Reading a nanobody interface on ThiS, swap by swap

A phenylalanine with charged neighbours marks one patch of ThiS, a sulfur carrier protein from Bacteroidales and the target of this nanobody design. All structures and outcomes here are predictions, with no affinity measurements behind them.

Target sequence: MVMTDVFFMYYVMKIEINGKEIVVEGDSITIGDLLSNCGIDGKGRAVAVGNRVVPKREWQEFIVEDGMKVTVIKAVCGG

Starting nanobody: DVQLQASGGGSVQAGGSLRLSCVASQNILDFVYMGWYRQVPGSQRERVALIFDDSEIYAGSVEGRFTISRDNAKNSIYLQMNNLKPEDSAVYYCRAYDYGNYWGQGTQVTVSS

Modelled complex:
């Protein structure tokens, strides 16, 4: 263990998903990785962060910050 | 290219107030979110406040003392800092996020006891 490793803290985020607080390691996470970490299949779902609906094509790029509220809605497949 | 210009830093005694401003070169409604960060030499930059739609998120150490706000007509965000403490001394940076990260130049805040 080198001396520089001593002042890097273990970062933990608290993100609310559908009203339930989830603890996530790290200082940032994408929507895509958040869903994966929670075992949520993205197929047939819509995601909002705060009041902003985030299109599925942006899930792998949208960075969720500590303290944000995420809403996952099951979309009805209809044709 | 996005440019952010932060200002309003200075020296103040503990218990005092300062207001930081950050002016963007483009319409701030085009950003997903914006925020204020601070850094003390030798430490990592830490988030102080974030404004996202009409919601605000604060670090626990500043909650109740600092207020982030925005003025869309001036393409600006602000940080009102009240009841300042010596531990609030740092270089403060504004940030804008639009799937890229844009950082302003820092503005020094020094709080003496």
């Amino acid at each position: 263990m080198v001396m520089t490793d001593v002042f890097f803290m273990y970062y933990v985020m608290k993100i609310e998903i559908n009203g339930k607080e989830i603890v996530v390691e790290g200082d940032s996470i994408t929507i895509g990785d958040l869903l994966s970490n929670c075992g949520i299949d993205g197929k047939g779902r819509a995601v909002a962060v705060g009041n902003r609906v985030v299109p599925k094509r942006e899930w792998q790029e949208f960075i969720v910050e500590d303290g944000m509220k995420v809403t996952v809605i099951k979309a009805v497949c209809g044709g | 290219d996005v440019q952010l210009q932060a200002s309003g830093g200075g020296s103040v005694q503990a218990g005092g107030s300062l207001r930081l401003s950050c002016v963007a070169s483009q319409n701030i409604l085009d950003f997903v979110y914006m925020g204020w960060y601070r850094q003390v030499p030798g430490s990592q930059r830490e988030r102080v406040a974030l404004i996202f739609d009409d919601s605000e998120i604060y670090a626990g150490s500043v909650e109740g003392r600092f207020t982030i706000s925005r003025d869309n007509a001036k393409n600006s965000i602000y940080l009102q800092m009240n009841n300042l403490k010596p531990e609030d001394s740092a270089v403060y940076y504004c940030r804008a996020y639009d799937y890229g990260n844009y950082w302003g130049q820092g503005t020094q805040v020094t709080v003496s006891s």

That phenylalanine is the target's Phe62, and it lies near Arg52, Glu58 and Glu61. The site continues through Glu65 to Met68 and Val49. Numbering is sequential along each chain, with no antibody scheme applied. Every swap is made in the nanobody's running best, which is at first the starting design, and is judged against it.

What happens in a trial of tyrosine 33 to phenylalanine and tyrosine 97 to lysine? Result: the variant underperforms in silico and cannot be placed reliably on the target. In the starting design, Tyr33 in CDR1 hydrogen-bonds to the target's Glu65 and Ile63 backbone, while Tyr97 in CDR3 bonds to the backbone of Glu61 and Ile63. Both hydroxyls are removed, and either loss could matter.

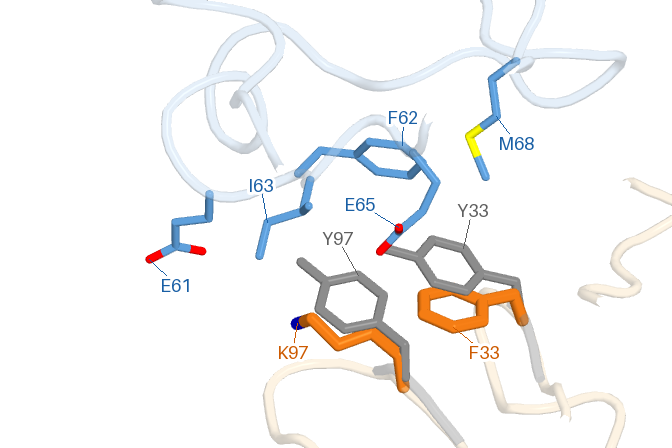
Tyrosine 33 to phenylalanine and tyrosine 97 to lysine, overlaid on the earlier pose near Glu61, Ile63 and Glu65, with old side chains gray, new ones orange and target residues blue. The close-ups each come from a single predicted structure, whose polar contacts are dashed; some don't hold up in repeat predictions, and the text doesn't count them.

How about valine 32 to glutamine, phenylalanine 52 to methionine and arginine 95 to tyrosine? Result: this is a poorer predicted binder, with an uncertain pose. The nanobody's Val32 rests against the target's Arg52 and Phe62, its Phe52 in CDR2 covers Val49 and Met68, and its Arg95 forms a salt bridge with Glu65. Tyrosine has no positive charge to maintain that bridge, which is one possible cost.

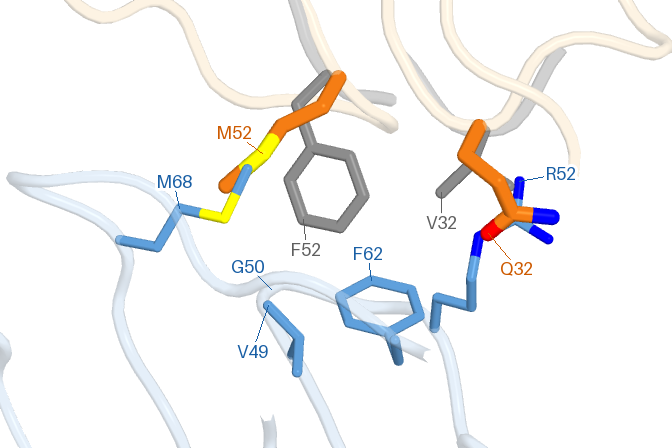
Valine 32 to glutamine and phenylalanine 52 to methionine, overlaid on the earlier pose by the target's Val49, Arg52, Phe62 and Met68.

What follows from valine 32 to alanine, phenylalanine 52 to tyrosine and tyrosine 97 to leucine? Result: the set is predicted to be deleterious. No dependable pose emerges. Alanine offers the target's Phe62 less surface, and leucine cannot make the side-chain hydrogen bonds of tyrosine, so the swap at 52 cannot be judged separately.

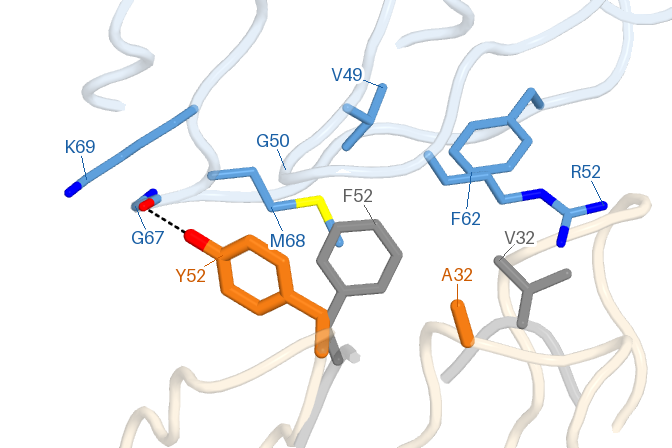
Phenylalanine 52 to tyrosine and valine 32 to alanine, with the target's Val49, Phe62, Met68 and Lys69.

And if the swaps are leucine 50 to valine, isoleucine 57 to valine and tyrosine 97 to asparagine? Result: the design is inferior by the score, and its placement is unclear. In CDR2, Leu50 lies against the target's Glu65, and Ile57 against Gly67 and Met68. All three replacements are smaller, so lost reach is a plausible cause.

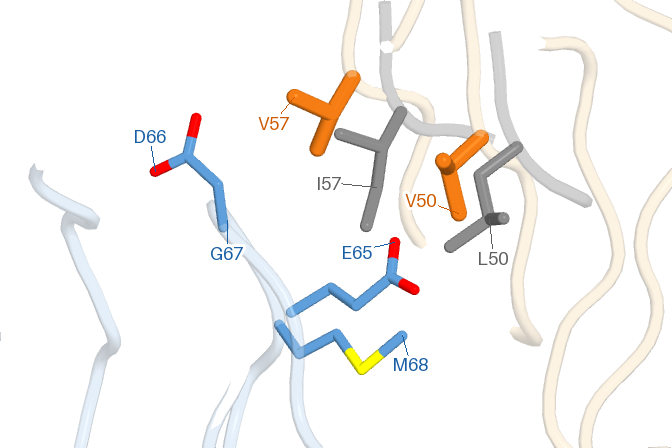
Isoleucine 57 to valine and leucine 50 to valine beside the target's Glu65, Gly67 and Met68.

Where do valine 32 to tyrosine, phenylalanine 52 to tyrosine and isoleucine 57 to valine lead? Result: the variant outperforms in silico by a wide margin and becomes the running best. Tyr32 keeps the contacts with the target's Arg52 and Phe62 and adds a hydrogen bond to Glu58. Tyr52 still covers Val49 and Met68, but also meets Gly50 and bonds to the Lys69 backbone. Val57 retains only Gly67, while the nanobody's Leu50 picks up Met68.

Each new tyrosine thus lays its ring on an existing contact and finds a partner for its hydroxyl, a likely source of the gain. The swaps at 52 and 57 have both appeared in poorer variants, which shows why a group's outcome cannot be assigned to every member.

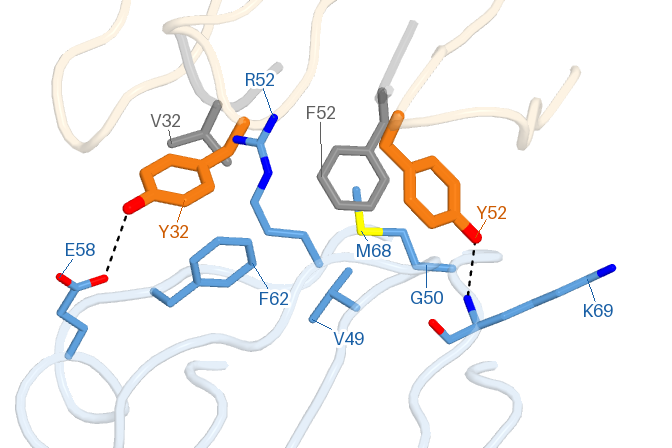
Phenylalanine 52 to tyrosine and valine 32 to tyrosine among the target's Val49, Glu58, Phe62, Met68 and Lys69.

What do aspartate 30 to asparagine and aspartate 53 to threonine do? Result: the pair is predicted to be neutral and is not kept. Position 30 has no lasting contact either way. Asp53 bonds to the backbone of the target's Asn51 and Arg52, whereas Thr53 simply leans on both residues, apparently an even trade.

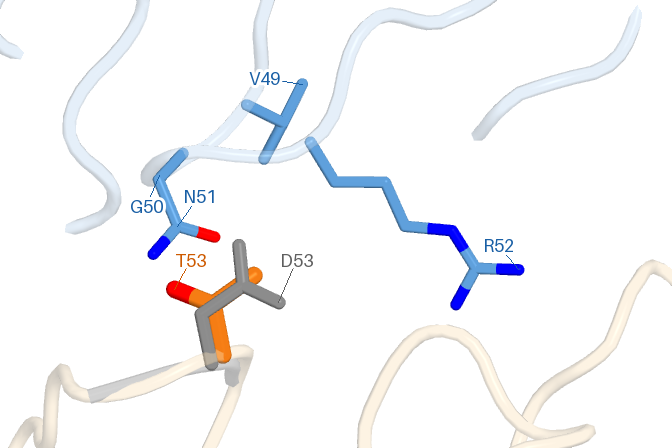
Aspartate 53 to threonine next to the target's Asn51 and Arg52.

How does a trial of leucine 29 to isoleucine and aspartate 54 to phenylalanine fare? Result: it yields a poorer predicted binder. Ile29 gains a backbone hydrogen bond to the target's Arg52, and position 54 only grazes Asn51, before and after. The nanobody's Asp53 trades its bond to the Arg52 backbone for one to Asn51. These small shifts do not clearly explain the decline.

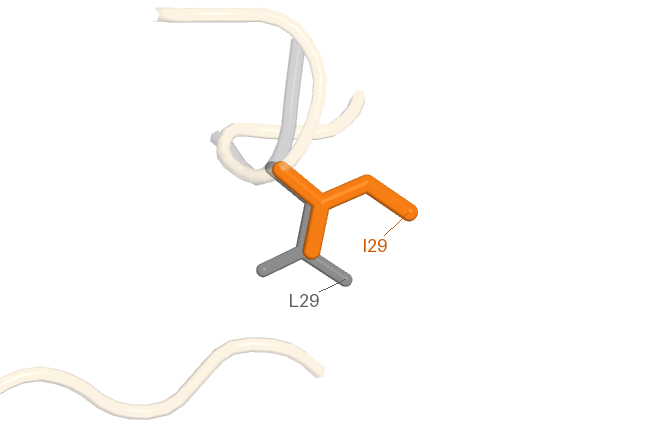
Leucine 29 to isoleucine, with no target residue near enough to draw.

What comes of tyrosine 33 to asparagine and tyrosine 52 to threonine? Result: the design is far inferior by the score, with no trustworthy pose. Both original rings touch the target's Met68, and both residues bond to its backbone nearby. Short polar side chains can form hydrogen bonds, but probably cannot span the same distance or cover the same surface.

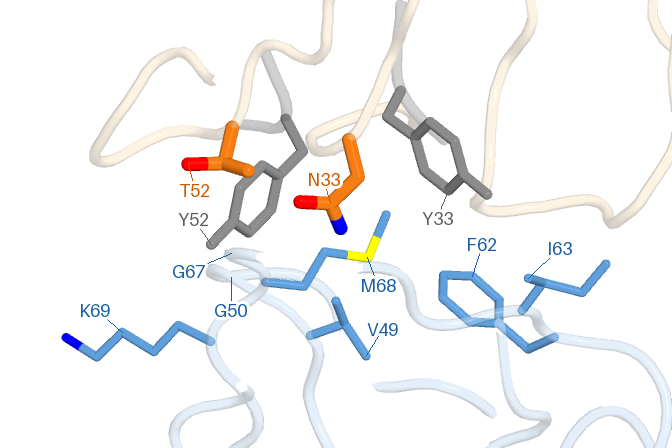
Tyrosine 33 to asparagine and tyrosine 52 to threonine near the target's Val49, Ile63, Met68 and Lys69.

What about tyrosine 52 to histidine, aspartate 53 to tyrosine and arginine 95 to tyrosine? Result: the combination is predicted to be strongly deleterious. Its pose is unresolved. Histidine may fall short of the target's Lys69, tyrosine adds bulk beside Asn51, and the charge facing Glu65 disappears.

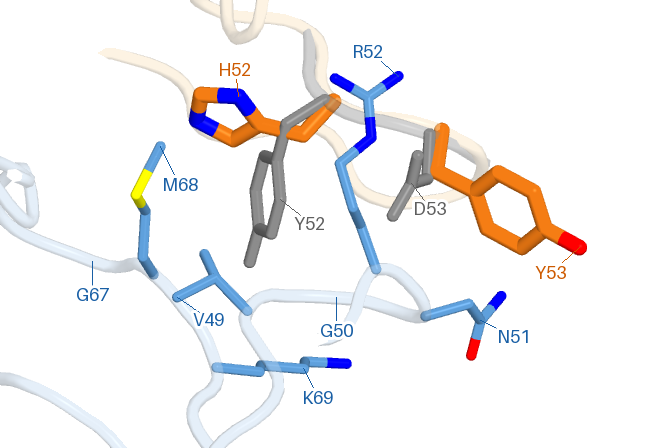
Aspartate 53 to tyrosine and tyrosine 52 to histidine, overlaid on the earlier pose by the target's Val49, Asn51, Arg52 and Lys69.

What is the effect of leucine 29 to threonine, tyrosine 32 to valine and aspartate 53 to threonine? Result: this is a better predicted binder, and all three swaps enter the running best. Thr53 leans on the target's Asn51 and Arg52 and now bonds to the Asn51 backbone. Thr29 has no steady partner, and Val32 keeps Arg52 and Phe62 but loses the Glu58 bond. The framework's Gln44 recovers a bond to the target's Tyr11 that is present in the starting design. These contacts leave the gain only partly explained, though the bond from 32 to Glu58 appears dispensable here.

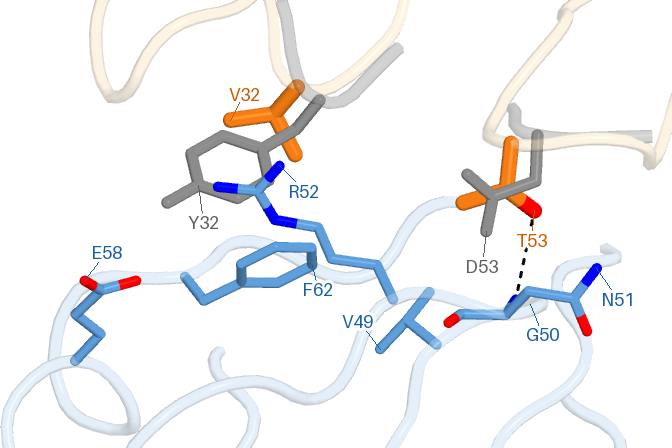
Aspartate 53 to threonine and tyrosine 32 to valine with the target's Asn51, Arg52, Glu58 and Phe62.

How do tyrosine 52 to phenylalanine and arginine 95 to lysine compare? Result: the variant underperforms badly in silico and has no convincing pose. Both swaps look conservative, yet phenylalanine lacks the hydroxyl to reach the target's Lys69 backbone. Lysine keeps the charge facing Glu65 but lacks arginine's broad, forked tip. Either difference could be responsible.

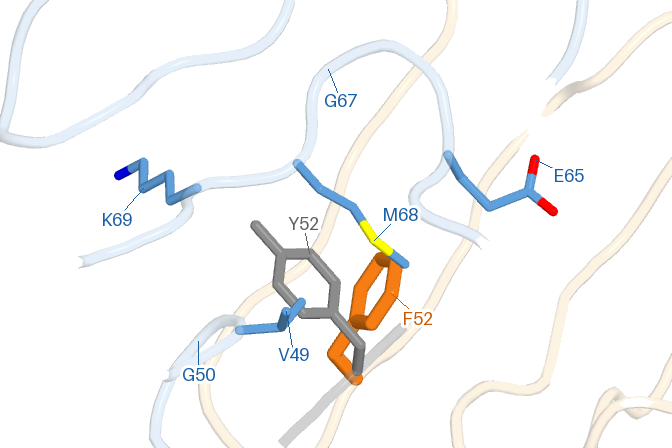
Tyrosine 52 to phenylalanine, overlaid on the earlier pose near the target's Val49, Met68 and Lys69.

What happens with arginine 95 to tyrosine and tyrosine 99 to lysine? Result: the design is a much poorer predicted binder, its placement in doubt. Tyr99 in CDR3 lies across the target's Glu58, Glu61 and Phe62 and bonds to Glu58. Lysine might suit those acids, but any benefit seems outweighed by losing the ring, the Glu65 salt bridge, or both.

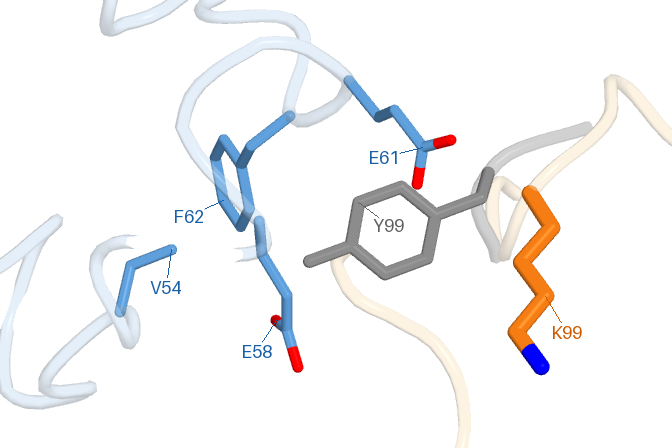
Tyrosine 99 to lysine, overlaid on the earlier pose by the target's Glu58, Glu61 and Phe62.

And with valine 32 to tyrosine and tyrosine 99 to leucine? Result: the variant is superior by the score and takes over as the running best. Leu99 touches the same three target residues as Tyr99, without the hydrogen bond. Tyr32 now bonds to Glu58 and spreads over Arg52, Val54, Glu58 and Phe62. The nanobody's Tyr97 also reaches Phe62, and its Thr29 backbone bonds to Arg52. Perhaps one tyrosine is enough for Glu58, and the smaller leucine lets neighbouring rings settle closer.

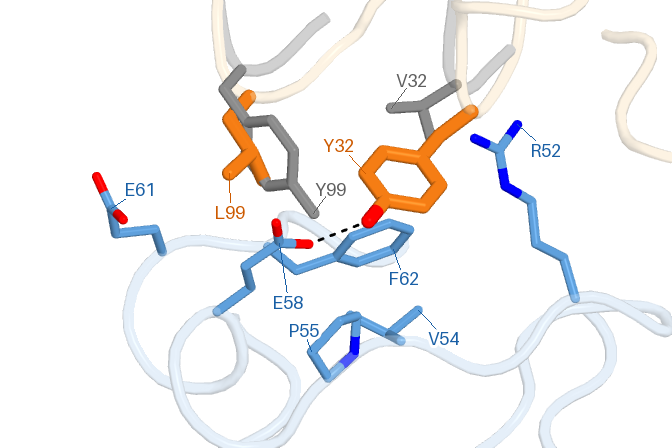
Valine 32 to tyrosine and tyrosine 99 to leucine around the target's Arg52, Val54, Glu58 and Phe62.

What do aspartate 30 to valine, phenylalanine 31 to tyrosine and tyrosine 52 to phenylalanine bring? Result: they are predicted to be highly deleterious. Positions 30 and 31 meet the target's Arg52 as before, and Phe52 keeps its packing but loses the Lys69 bond. The nanobody's Tyr33 also loses its Ile63 bond and its packing on Phe62 and Glu65, although the framework's Arg47 gains a salt bridge with Asp66. The hydroxyl at 52 may help hold the wider interface in position, but this trial does not isolate it.

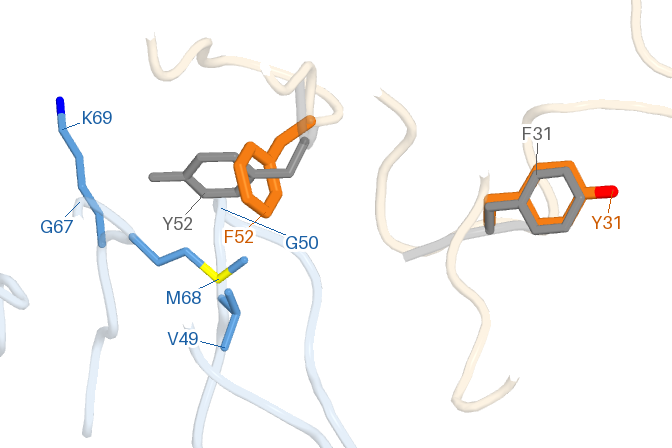
Tyrosine 52 to phenylalanine and phenylalanine 31 to tyrosine, with the target's Val49, Gly50, Met68 and Lys69.

What if the swaps are tyrosine 32 to aspartate, tyrosine 52 to alanine and tyrosine 97 to methionine? Result: the design is markedly inferior by the score. It finds no reliable pose. Three contacting rings go at once, and the aspartate may be repelled by the target's Glu58.

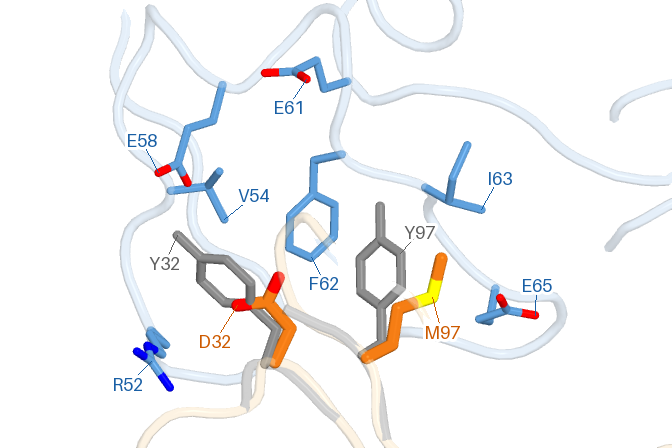
Tyrosine 32 to aspartate and tyrosine 97 to methionine, overlaid on the earlier pose near the target's Glu58, Phe62 and Ile63.

How do aspartate 54 to lysine, arginine 95 to tyrosine and tyrosine 97 to arginine fare? Result: the variant greatly underperforms in silico, with an unsettled pose. Position 54 is marginal to the interface, so the CDR3 swaps are likelier causes. Exchanging arginine and tyrosine preserves the loop's composition but displaces the groups that meet the target's Glu65 and Ile63.

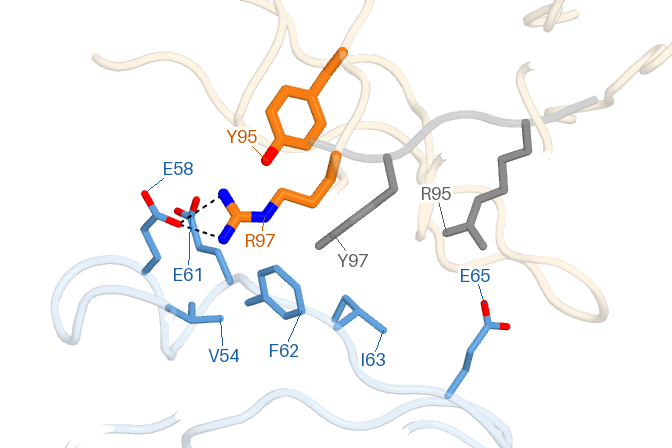
Tyrosine 97 to arginine and arginine 95 to tyrosine beside the target's Glu61, Phe62, Ile63 and Glu65.

What follows from aspartate 30 to tyrosine, tyrosine 32 to threonine and tyrosine 52 to aspartate? Result: this is a far poorer predicted binder that cannot be positioned with confidence. A ring is added at the interface's fringe while two well-engaged rings are removed. Aspartate also seems ill suited to the target's nonpolar Val49 and Met68.

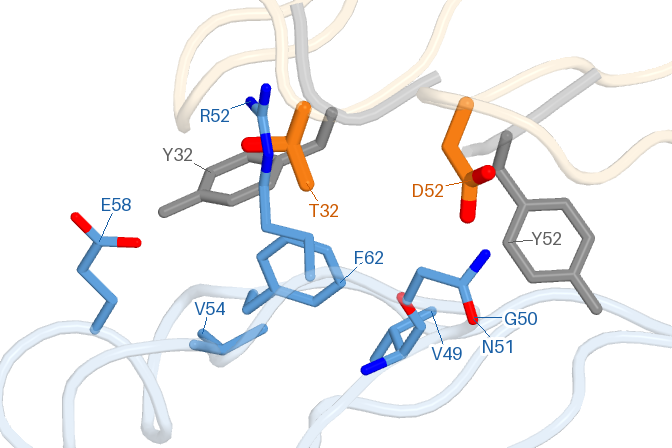
Tyrosine 32 to threonine and tyrosine 52 to aspartate with the target's Val49, Arg52, Glu58 and Phe62.

And what of tyrosine 32 to valine with tyrosine 52 to aspartate? Result: the pair is predicted to be severely deleterious, and the pose is uncertain. Valine at 32 is tolerated in earlier designs, albeit alongside Tyr99. Suspicion therefore falls mainly on the nanobody's Asp52, which would put a charge where a ring covers nonpolar surface.

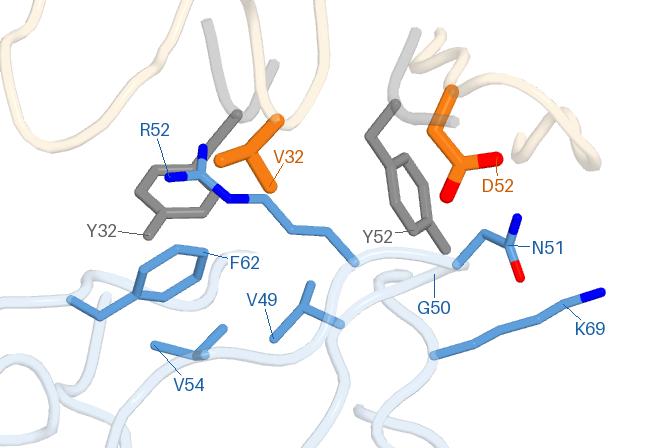
Tyrosine 32 to valine and tyrosine 52 to aspartate near the target's Val49, Arg52, Phe62 and Lys69.

The best design overall is the one made by valine 32 to tyrosine and tyrosine 99 to leucine. It differs from the start at Thr29, Tyr32, Tyr52, Thr53, Val57 and Leu99, and is a far better predicted binder with a confidently modelled interface.

Final nanobody: DVQLQASGGGSVQAGGSLRLSCVASQNITDFYYMGWYRQVPGSQRERVALIYTDSEVYAGSVEGRFTISRDNAKNSIYLQMNNLKPEDSAVYYCRAYDLGNYWGQGTQVTVSS

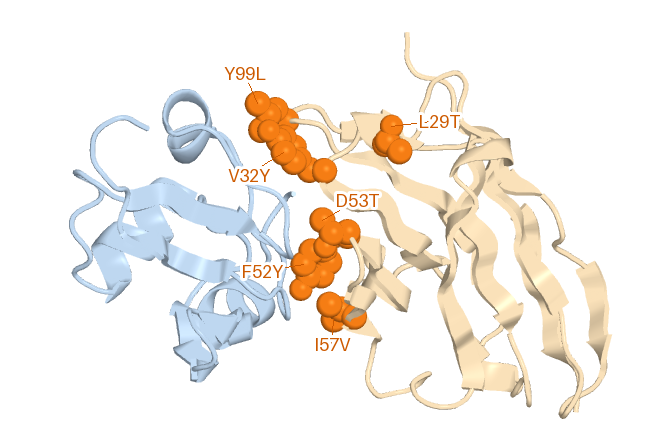
The whole final complex, with the target pale blue, the nanobody pale orange and side chains that differ from the start as orange spheres.

The predictions favor side chains that both cover this target's surface and hydrogen-bond to its exposed backbone. In the nanobody, that means tyrosine at 52 for the target's Val49, Met68 and Lys69, and tyrosines at 33 and 97 for Phe62 and Ile63, with arginine at 95 pairing with Glu65. Tyrosine at 32 with leucine at 99 suits the patch around Glu58 and Phe62, threonine at 53 fits against Asn51 and Arg52, and valine suffices at 57.

The predictions disfavor small or acidic residues at nanobody position 52, the loss of its hydroxyl, and added bulk at the fringe in place of central contacts. Every variant that replaces Tyr33, Arg95 or Tyr97 also fares worse, so these are best kept, although each is only ever changed alongside other swaps.